Engineer: The target is a DM2 domain-containing protein from a viral metagenome, possibly just one domain of it: MSQAANQQQQQEATTTSQSEVETLFQSILDDSQSLQTSYKSWCQTVKKLQKEMEKEAKKLAKQKPKRKVKQKPQKVTKAMRAFMVKNGGEDSDSYTRQVMMKAVSVYIKEKKLQNEANKKQWAKDATLTKLFGLKEEWYTFMQINGILSRIVVKSA

The starting binder is a nanobody: QVQLVESGGGLVQAGDSLRLSCAASGLTFSNLEMGWFRQAPGREREFVASISNDGTPFYGTDSVKGRFAISRDNAKNTMYLQMNSLKPEDTAVYYCAASDVYDEDPLAAYWGQGTQVTVSS

Here is the predicted structure of the unmutated complex.
């Protein structure tokens, strides 16, 4: 009786103690997984916030007021007129620089002429070379306004 | 905070020189293509000159190319435009522009508020 009760009590205590240890250990593992999941979610939220802050900063800089000025269409070469018509522009002998810059930029994107390592750069192709008399291998989108000045027929 | 601040404008006589400066902050200057644009009253904003992040200049017209020199100082986060032999037709507001070479929008640029250059006859 005494020895059997001791073995049963010791077995129950050992079993209970082992079961409690396993329960606590599993709870620690579960909590660790939950913390890891929460941390990953928090990190993603921080990354989203950083991206939104950069986007907002870029918007504010890009939205700086420009002087309002009435845009006068500029007379263009026949080659530029043909290019504009092919690239979704209305047929005209005159276009604003804004319209021409947009058409050239759309053409560059559609023909995949951009440098993959620097998407602000684009490579000449046969069409653009003939149209603008391009001599360099690479140009930038900022330079398009200056390039357009070379083919506009001045009305003075 | 991204800022482009032009300075060095003013009233000068024909034949004079001016040097414009554009200080950039809030951006990694070595990643920027920098440029100068100008806008005269009643005219569209026009390209004057640009300088790539590696320091290669590009000029809009032959008139500008012979008289203006663009440069940059990456240690000072500043771009310059040296304007020589100024003419009355150079009268305009001059704008600094910056384009981050890693921005996926190819038309995206940052702009300064402009500095007035007035050239008297």

Where does it sit?

Analyst: Mainly against the target's F141 to I147 stretch, with CDR3 reaching target S105, K109, K120 and the K58 to K62 region. Numbering is sequential along each chain, with no antibody scheme. Every structure and every effect on binding here is computed, not measured.

Engineer: Round 1 makes N53P in CDR2, and D100I and Y102N in CDR3. D100 grazes target K120, while the other two have no stable contact. What happens?

Analyst: Predicted affinity is higher, and this becomes the parent, the design that further substitutions build on and are compared with. The pose shifts: I100 packs against target L60, N102 brushes target A61, and P53 stays clear. Binder N31 and V101 now engage target K120. Isoleucine suits a leucine neighbor better than aspartate does, but this round cannot apportion credit.

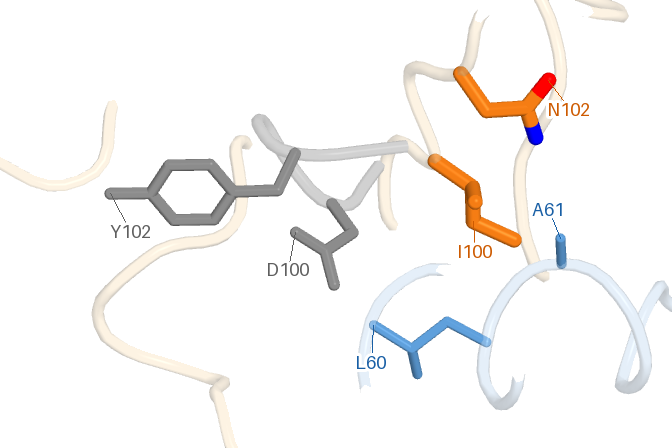
D100I and Y102N near target L60 and A61, with old side chains gray, new ones orange and target residues blue. The close-ups each come from a single predicted structure, whose polar contacts are dashed; the text follows the consensus of the predictions, so the two can differ.

Engineer: Round 2 pairs G35N in CDR1 with A109W in CDR3. G35 lightly touches target M142, and A109 has no lasting contact.

Analyst: The pair is predicted to be severely damaging, and the parent stays. No reliable binding pose emerges. Both substitutions add bulk, so crowding is plausible, though either could be responsible.

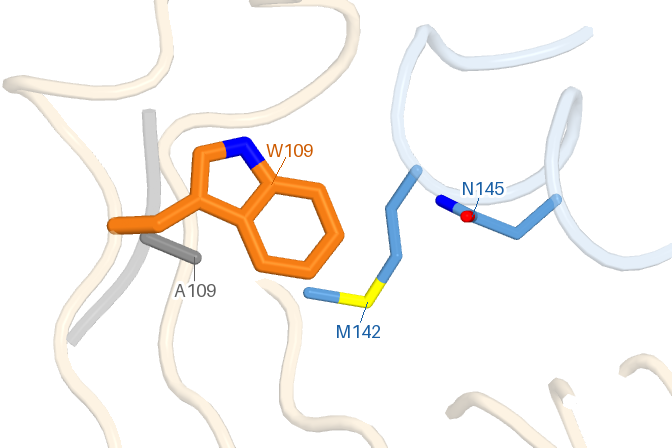
A109W with target M142 and N145.

Engineer: Round 3 changes CDR3 with S99T, L107F and Y110H. S99 skims target M142, L107 rests on target M101, S105 and F141, and Y110 lies against target L60 and Q63. How does it fare?

Analyst: Predicted affinity is far lower, with no dependable placement of the binder. A rigid ring may not fit where leucine does, but the other substitutions cloud that reading.

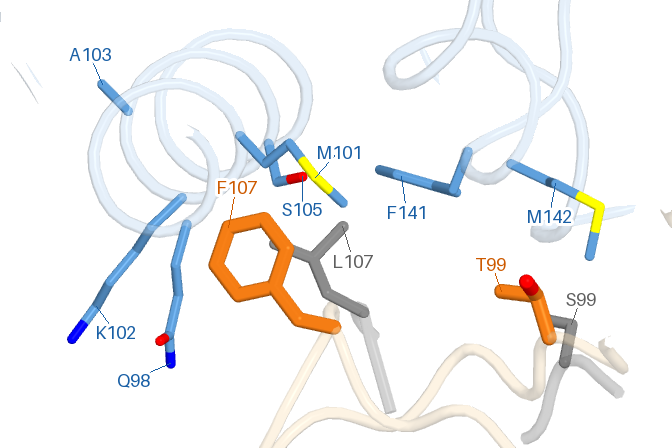
L107F and S99T with target M101, S105, F141 and M142.

Engineer: Round 4 tries E33A, F58I and Y110D. In CDR1, E33 hydrogen-bonds to target T140 and packs against it and M142. In CDR2, F58 leans on target Y139 and Q143.

Analyst: These are predicted to be very damaging, leaving the pose uncertain. Alanine cannot make E33's hydrogen bond, and isoleucine lacks F58's flat face. Either loss might matter, as might the new charge at 110.

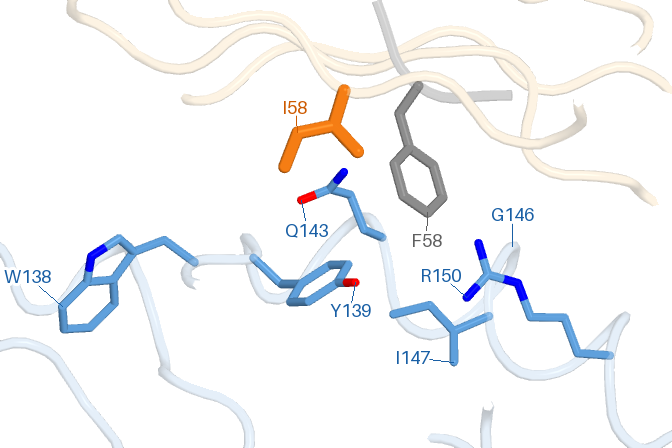
F58I with target Y139, Q143, G146 and I147.

Engineer: What about round 5, with E33M, L107I and Y110L? That again alters the binder's contacts with target T140, F141 and L60.

Analyst: Predicted affinity drops steeply, and no pose can be trusted. Methionine keeps roughly glutamate's length without its carboxylate, while isoleucine branches closer to the backbone than leucine. Polarity or shape could be the problem.

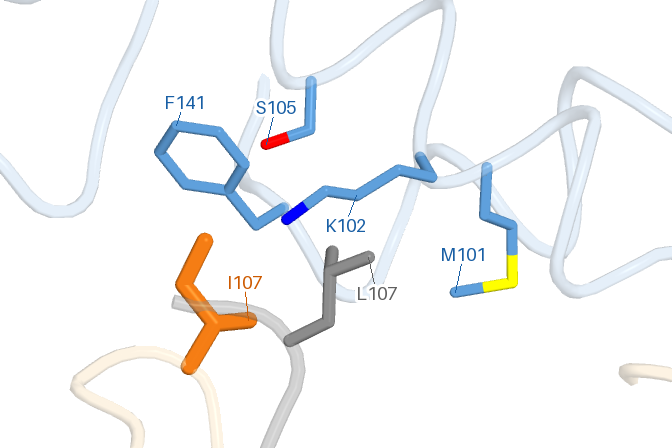
L107I with target M101, K102, S105 and F141.

Engineer: Round 6 combines Y110L with S50F in CDR2, where the serine sits against target M142.

Analyst: The combination is predicted to be highly damaging. The complex has no convincing arrangement. Phenylalanine may overfill the space beside target M142, although its effect cannot be separated from Y110L.

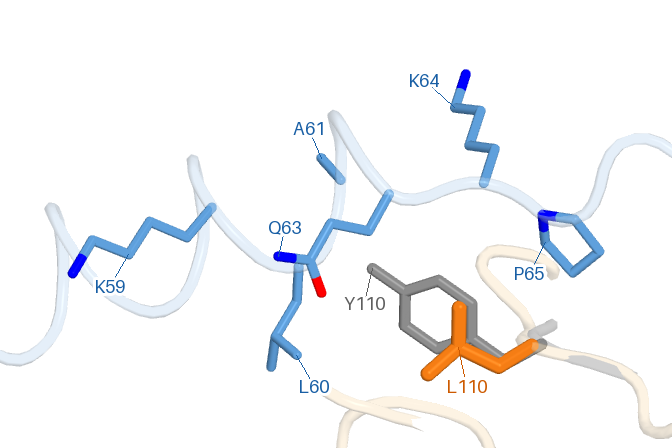
Y110L with target L60, A61 and Q63.

Engineer: Round 7 brings S99G, P106F and Y110Q. P106, in CDR3, nestles against target K109 and F141. What is the result?

Analyst: Much lower predicted affinity, again without a credible pose. Removing a proline and adding a glycine could loosen CDR3, though no single substitution is isolated.

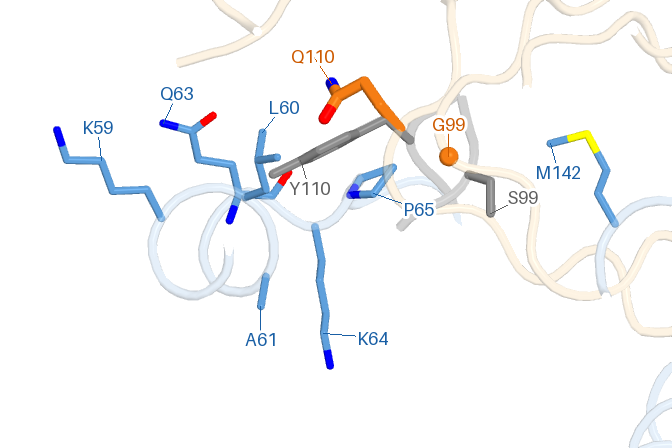
Y110Q and S99G with target L60, Q63 and M142.

Engineer: Round 8 is E33D alone, at the residue that hydrogen-bonds to target T140 and lies against M142.

Analyst: It is predicted to be severely damaging, and the binder finds no reliable pose. Aspartate keeps the charge but is a methylene shorter, so reach probably matters. Together with the alanine and methionine variants, this suggests the position needs both length and a polar tip.

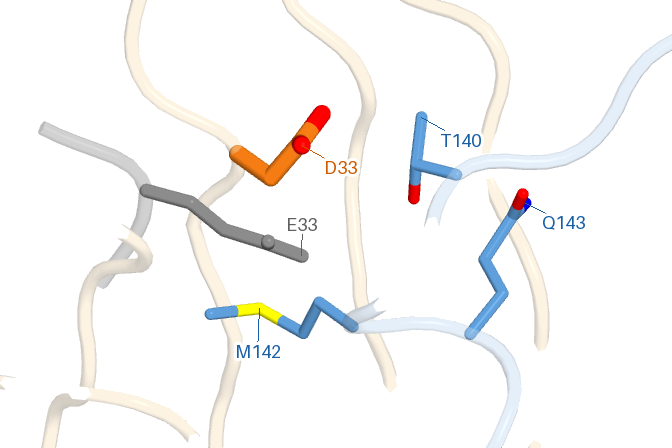
E33D with target T140, M142 and Q143.

Engineer: Round 9 is V101Y in CDR3. The valine packs against target K120.

Analyst: This is predicted to be advantageous, and it becomes the parent. Y101 packs against target K119, K120 and F141 and hydrogen-bonds to target Q114. Binder D103 gains a salt bridge to target K119, and I100 reaches target A61, though S50 leaves its packing on target M142. Tyrosine probably suits the spot because its ring can lie along the lysines' hydrocarbon stems while its hydroxyl reaches a polar partner.

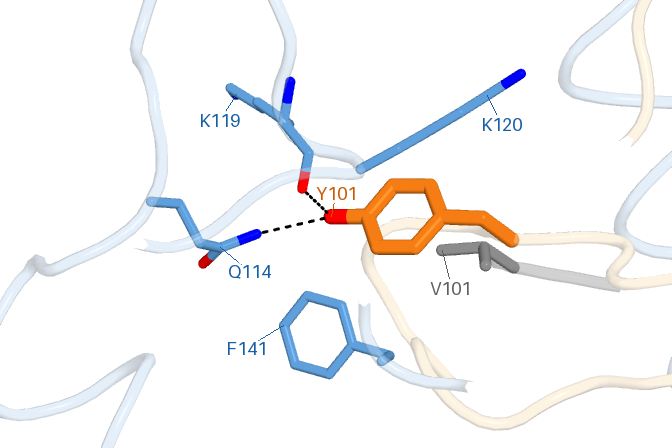
V101Y with target Q114, K119, K120 and F141.

Engineer: Round 10 restores the original aspartate with I100D. The isoleucine sits against target L60 and A61.

Analyst: Predicted affinity falls sharply. The pose moves, D100 only grazes target K120, and Y101 loses target Q114, K119 and F141. New hydrogen bonds from binder S99 and D105 to target K120 do not compensate. Isoleucine is thus favored over aspartate in this parent, perhaps because its nonpolar contact helps position Y101.

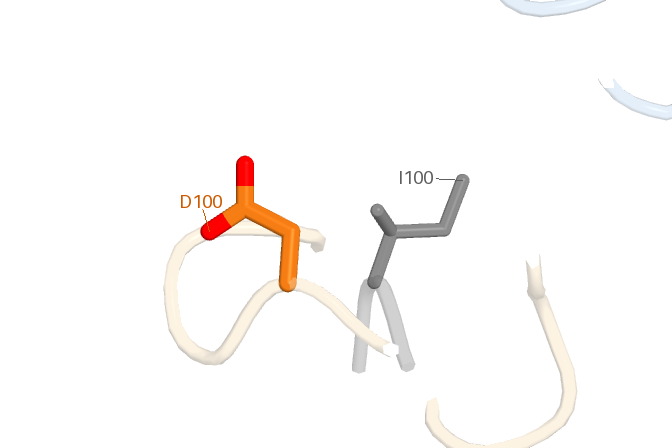
I100D, with no target residue close enough to be drawn.

Engineer: Round 11 has G35A, S50T and N102R. G35 and S50 just brush target M142, S50 also skims Q143, and N102 rests on target K58.

Analyst: The set is predicted to be strongly damaging. A35 and T50 both pack on target M142, and R102 meets target K120 and forms a salt bridge with target E54. However, Y101 loses target Q114 and F141, and D103 loses its backbone hydrogen bond to target K109. The additions seem to come at the cost of more valuable CDR3 contacts.

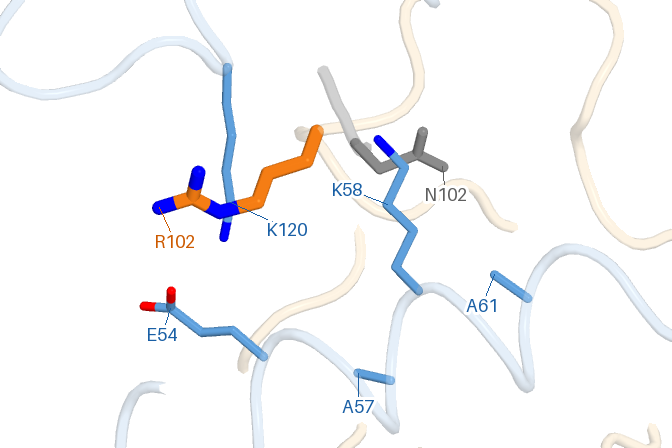
N102R with target E54, K58 and K120.

Engineer: Round 12 joins I100D to L107F. The old residues touch target L60 and A61, and target M101, S105 and F141, respectively.

Analyst: Predicted affinity is far below the parent's. In a shifted pose, D100 hardly reaches target K120, and F107 keeps target S105 but lets go of M101 and F141. The ring looks like a poor fit, but I100D alone already carries a large predicted penalty.

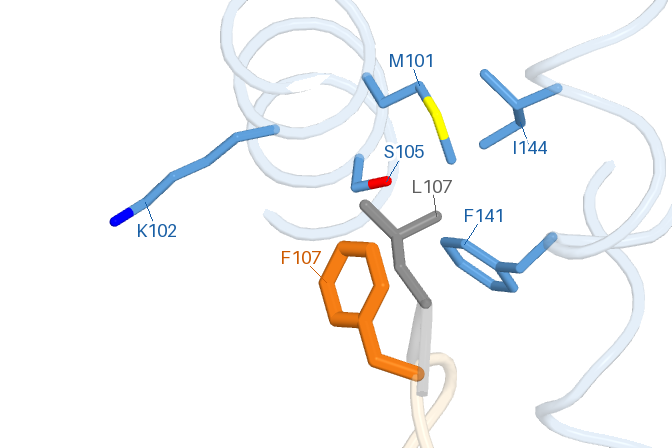
L107F with target M101, S105, F141 and I144.

Engineer: And round 13, with G35D, F58Y and N102Q? The parent's residues skim target M142, lean on target Y139 and Q143, and touch target K58, in that order.

Analyst: They are predicted to be very damaging, and the pose is unresolved. The last two substitutions are conservative, so a charge beside the nonpolar M142 is a reasonable suspect, though unproven.

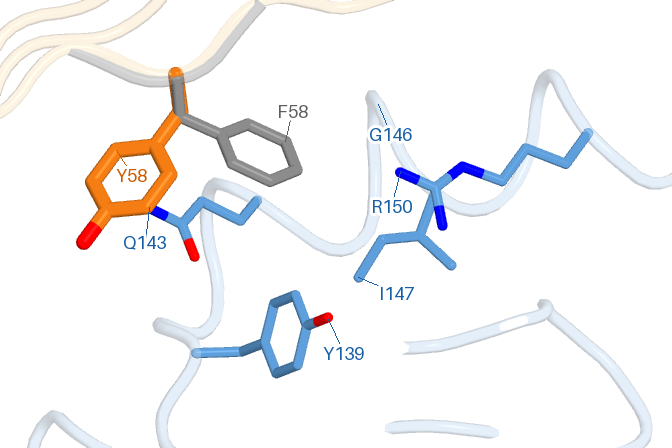
F58Y with target Y139, Q143, I147 and R150.

Engineer: Round 14 tests P106V by itself, replacing the proline against target K109 and F141.

Analyst: Predicted affinity is much lower. V106 keeps target F141 but trades K109 for S105. Binder L107 loses target S105, Y101 loses its bond to target Q114, and D103 loses its salt bridge to target K119. These scattered losses suggest that proline's constrained backbone organizes the loop.

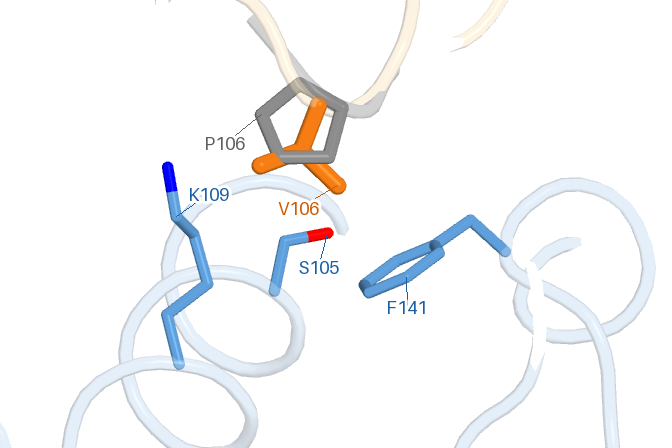
P106V with target S105, K109 and F141.

Engineer: Round 15 uses E33H and F58Q, at the contacts with target T140 and M142 and with target Y139 and Q143.

Analyst: The prediction is heavily damaging, with no trustworthy pose. Histidine can hydrogen-bond but differs from glutamate in shape and charge, and glutamine gives up an aromatic surface. Either could account for it.

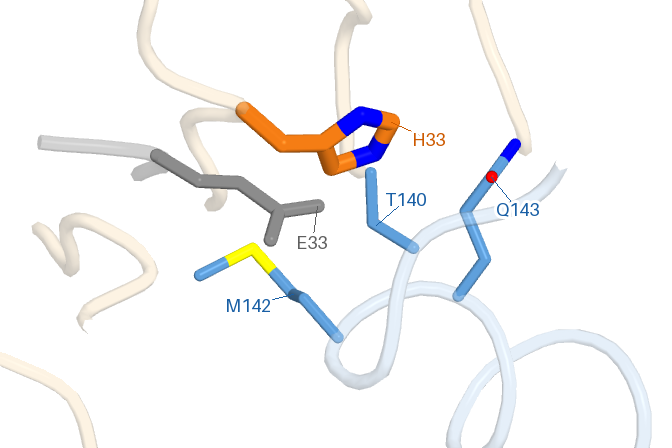
E33H with target T140, M142 and Q143.

Engineer: Round 16 makes G35Y, Y101I and L107G. G35 is next to target M142, Y101 spans target Q114, K119, K120 and F141, and L107 covers target M101, S105 and F141.

Analyst: Predicted affinity falls a long way, and the binder has no clear placement. It loses Y101's ring and hydroxyl and L107's whole side chain while gaining bulk at 35, so several causes are plausible.

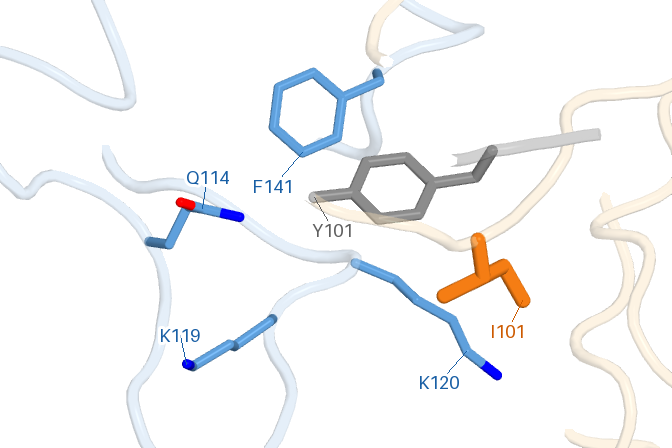
Y101I with target Q114, K119, K120 and F141.

Engineer: Round 17 is P106M, a longer, flexible side chain where proline meets target K109 and F141.

Analyst: It is predicted to be severely damaging. The pose shifts, and M106 touches target S105 and F141. As with valine, L107 loses target S105, and binder E104 also loses a salt bridge to target K58. Nonpolar character is apparently not enough to replace proline.

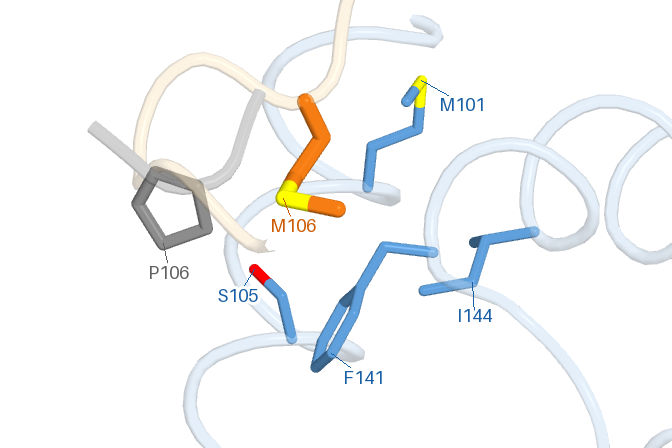
P106M with target M101, S105, F141 and I144.

Engineer: Round 18 pairs S52T in CDR2 with Y110S. S52 has no stable contact, and in this parent Y110 only brushes target Q63.

Analyst: Predicted affinity is higher, so both are kept. T52 lightly touches target T140 and Q143, and S110 has no lasting contact. Binder S50 regains target M142, F58 adds target G146, and Y59 makes a backbone hydrogen bond to target R150, while E104's bridge to target K58 goes. CDR2 may be settling closer, but neither substitution can claim the gain alone. The result also suggests that earlier losses involving Y110 need not reflect a requirement for tyrosine.

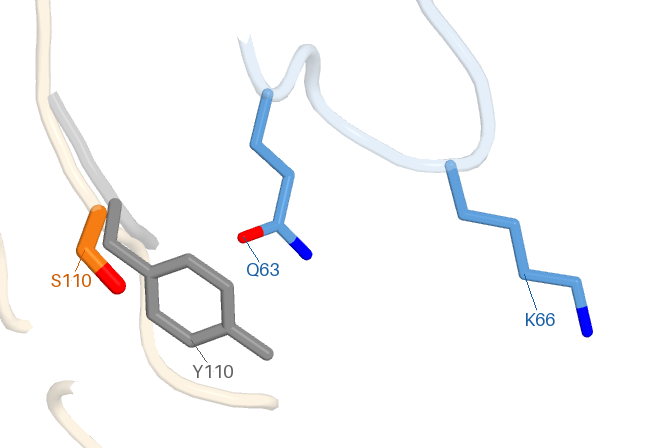
Y110S with target Q63 and K66.

Engineer: Which design comes out best overall?

Analyst: The one from round 18, carrying S52T, N53P, D100I, V101Y, Y102N and Y110S. Its predicted affinity is far higher than the starting design's, and its modelled interface is confident: QVQLVESGGGLVQAGDSLRLSCAASGLTFSNLEMGWFRQAPGREREFVASITPDGTPFYGTDSVKGRFAISRDNAKNTMYLQMNSLKPEDTAVYYCAASIYNDEDPLAASWGQGTQVTVSS

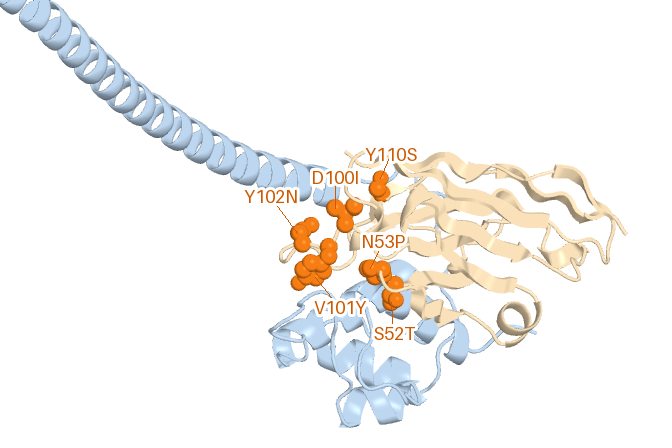
The whole final complex, with the target pale blue, the binder pale orange and side chains that differ from the start as orange spheres.

Engineer: So what does this target want from a binder?

Analyst: The predictions favor close packing around target F141 by CDR3: tyrosine at binder position 101, which also reaches target Q114 and the lysines, proline at 106, and probably leucine at 107. At 33 they favor a full-length glutamate bonding to target T140. At 100 they prefer isoleucine to aspartate, although it shows no firm contact in the final model.

Binder F58 covers target Y139, Q143, G146, I147 and R150, with framework F37 and F47 against target N145. Keeping these rings looks sensible, though none is tested alone. Binder 35 and 50, beside target M142, probably need to stay small, while 110 can do without a ring.

The predictions argue against shortening E33, replacing P106, returning aspartate to 100, or accepting a new salt bridge that comes with the loss of Y101's contacts.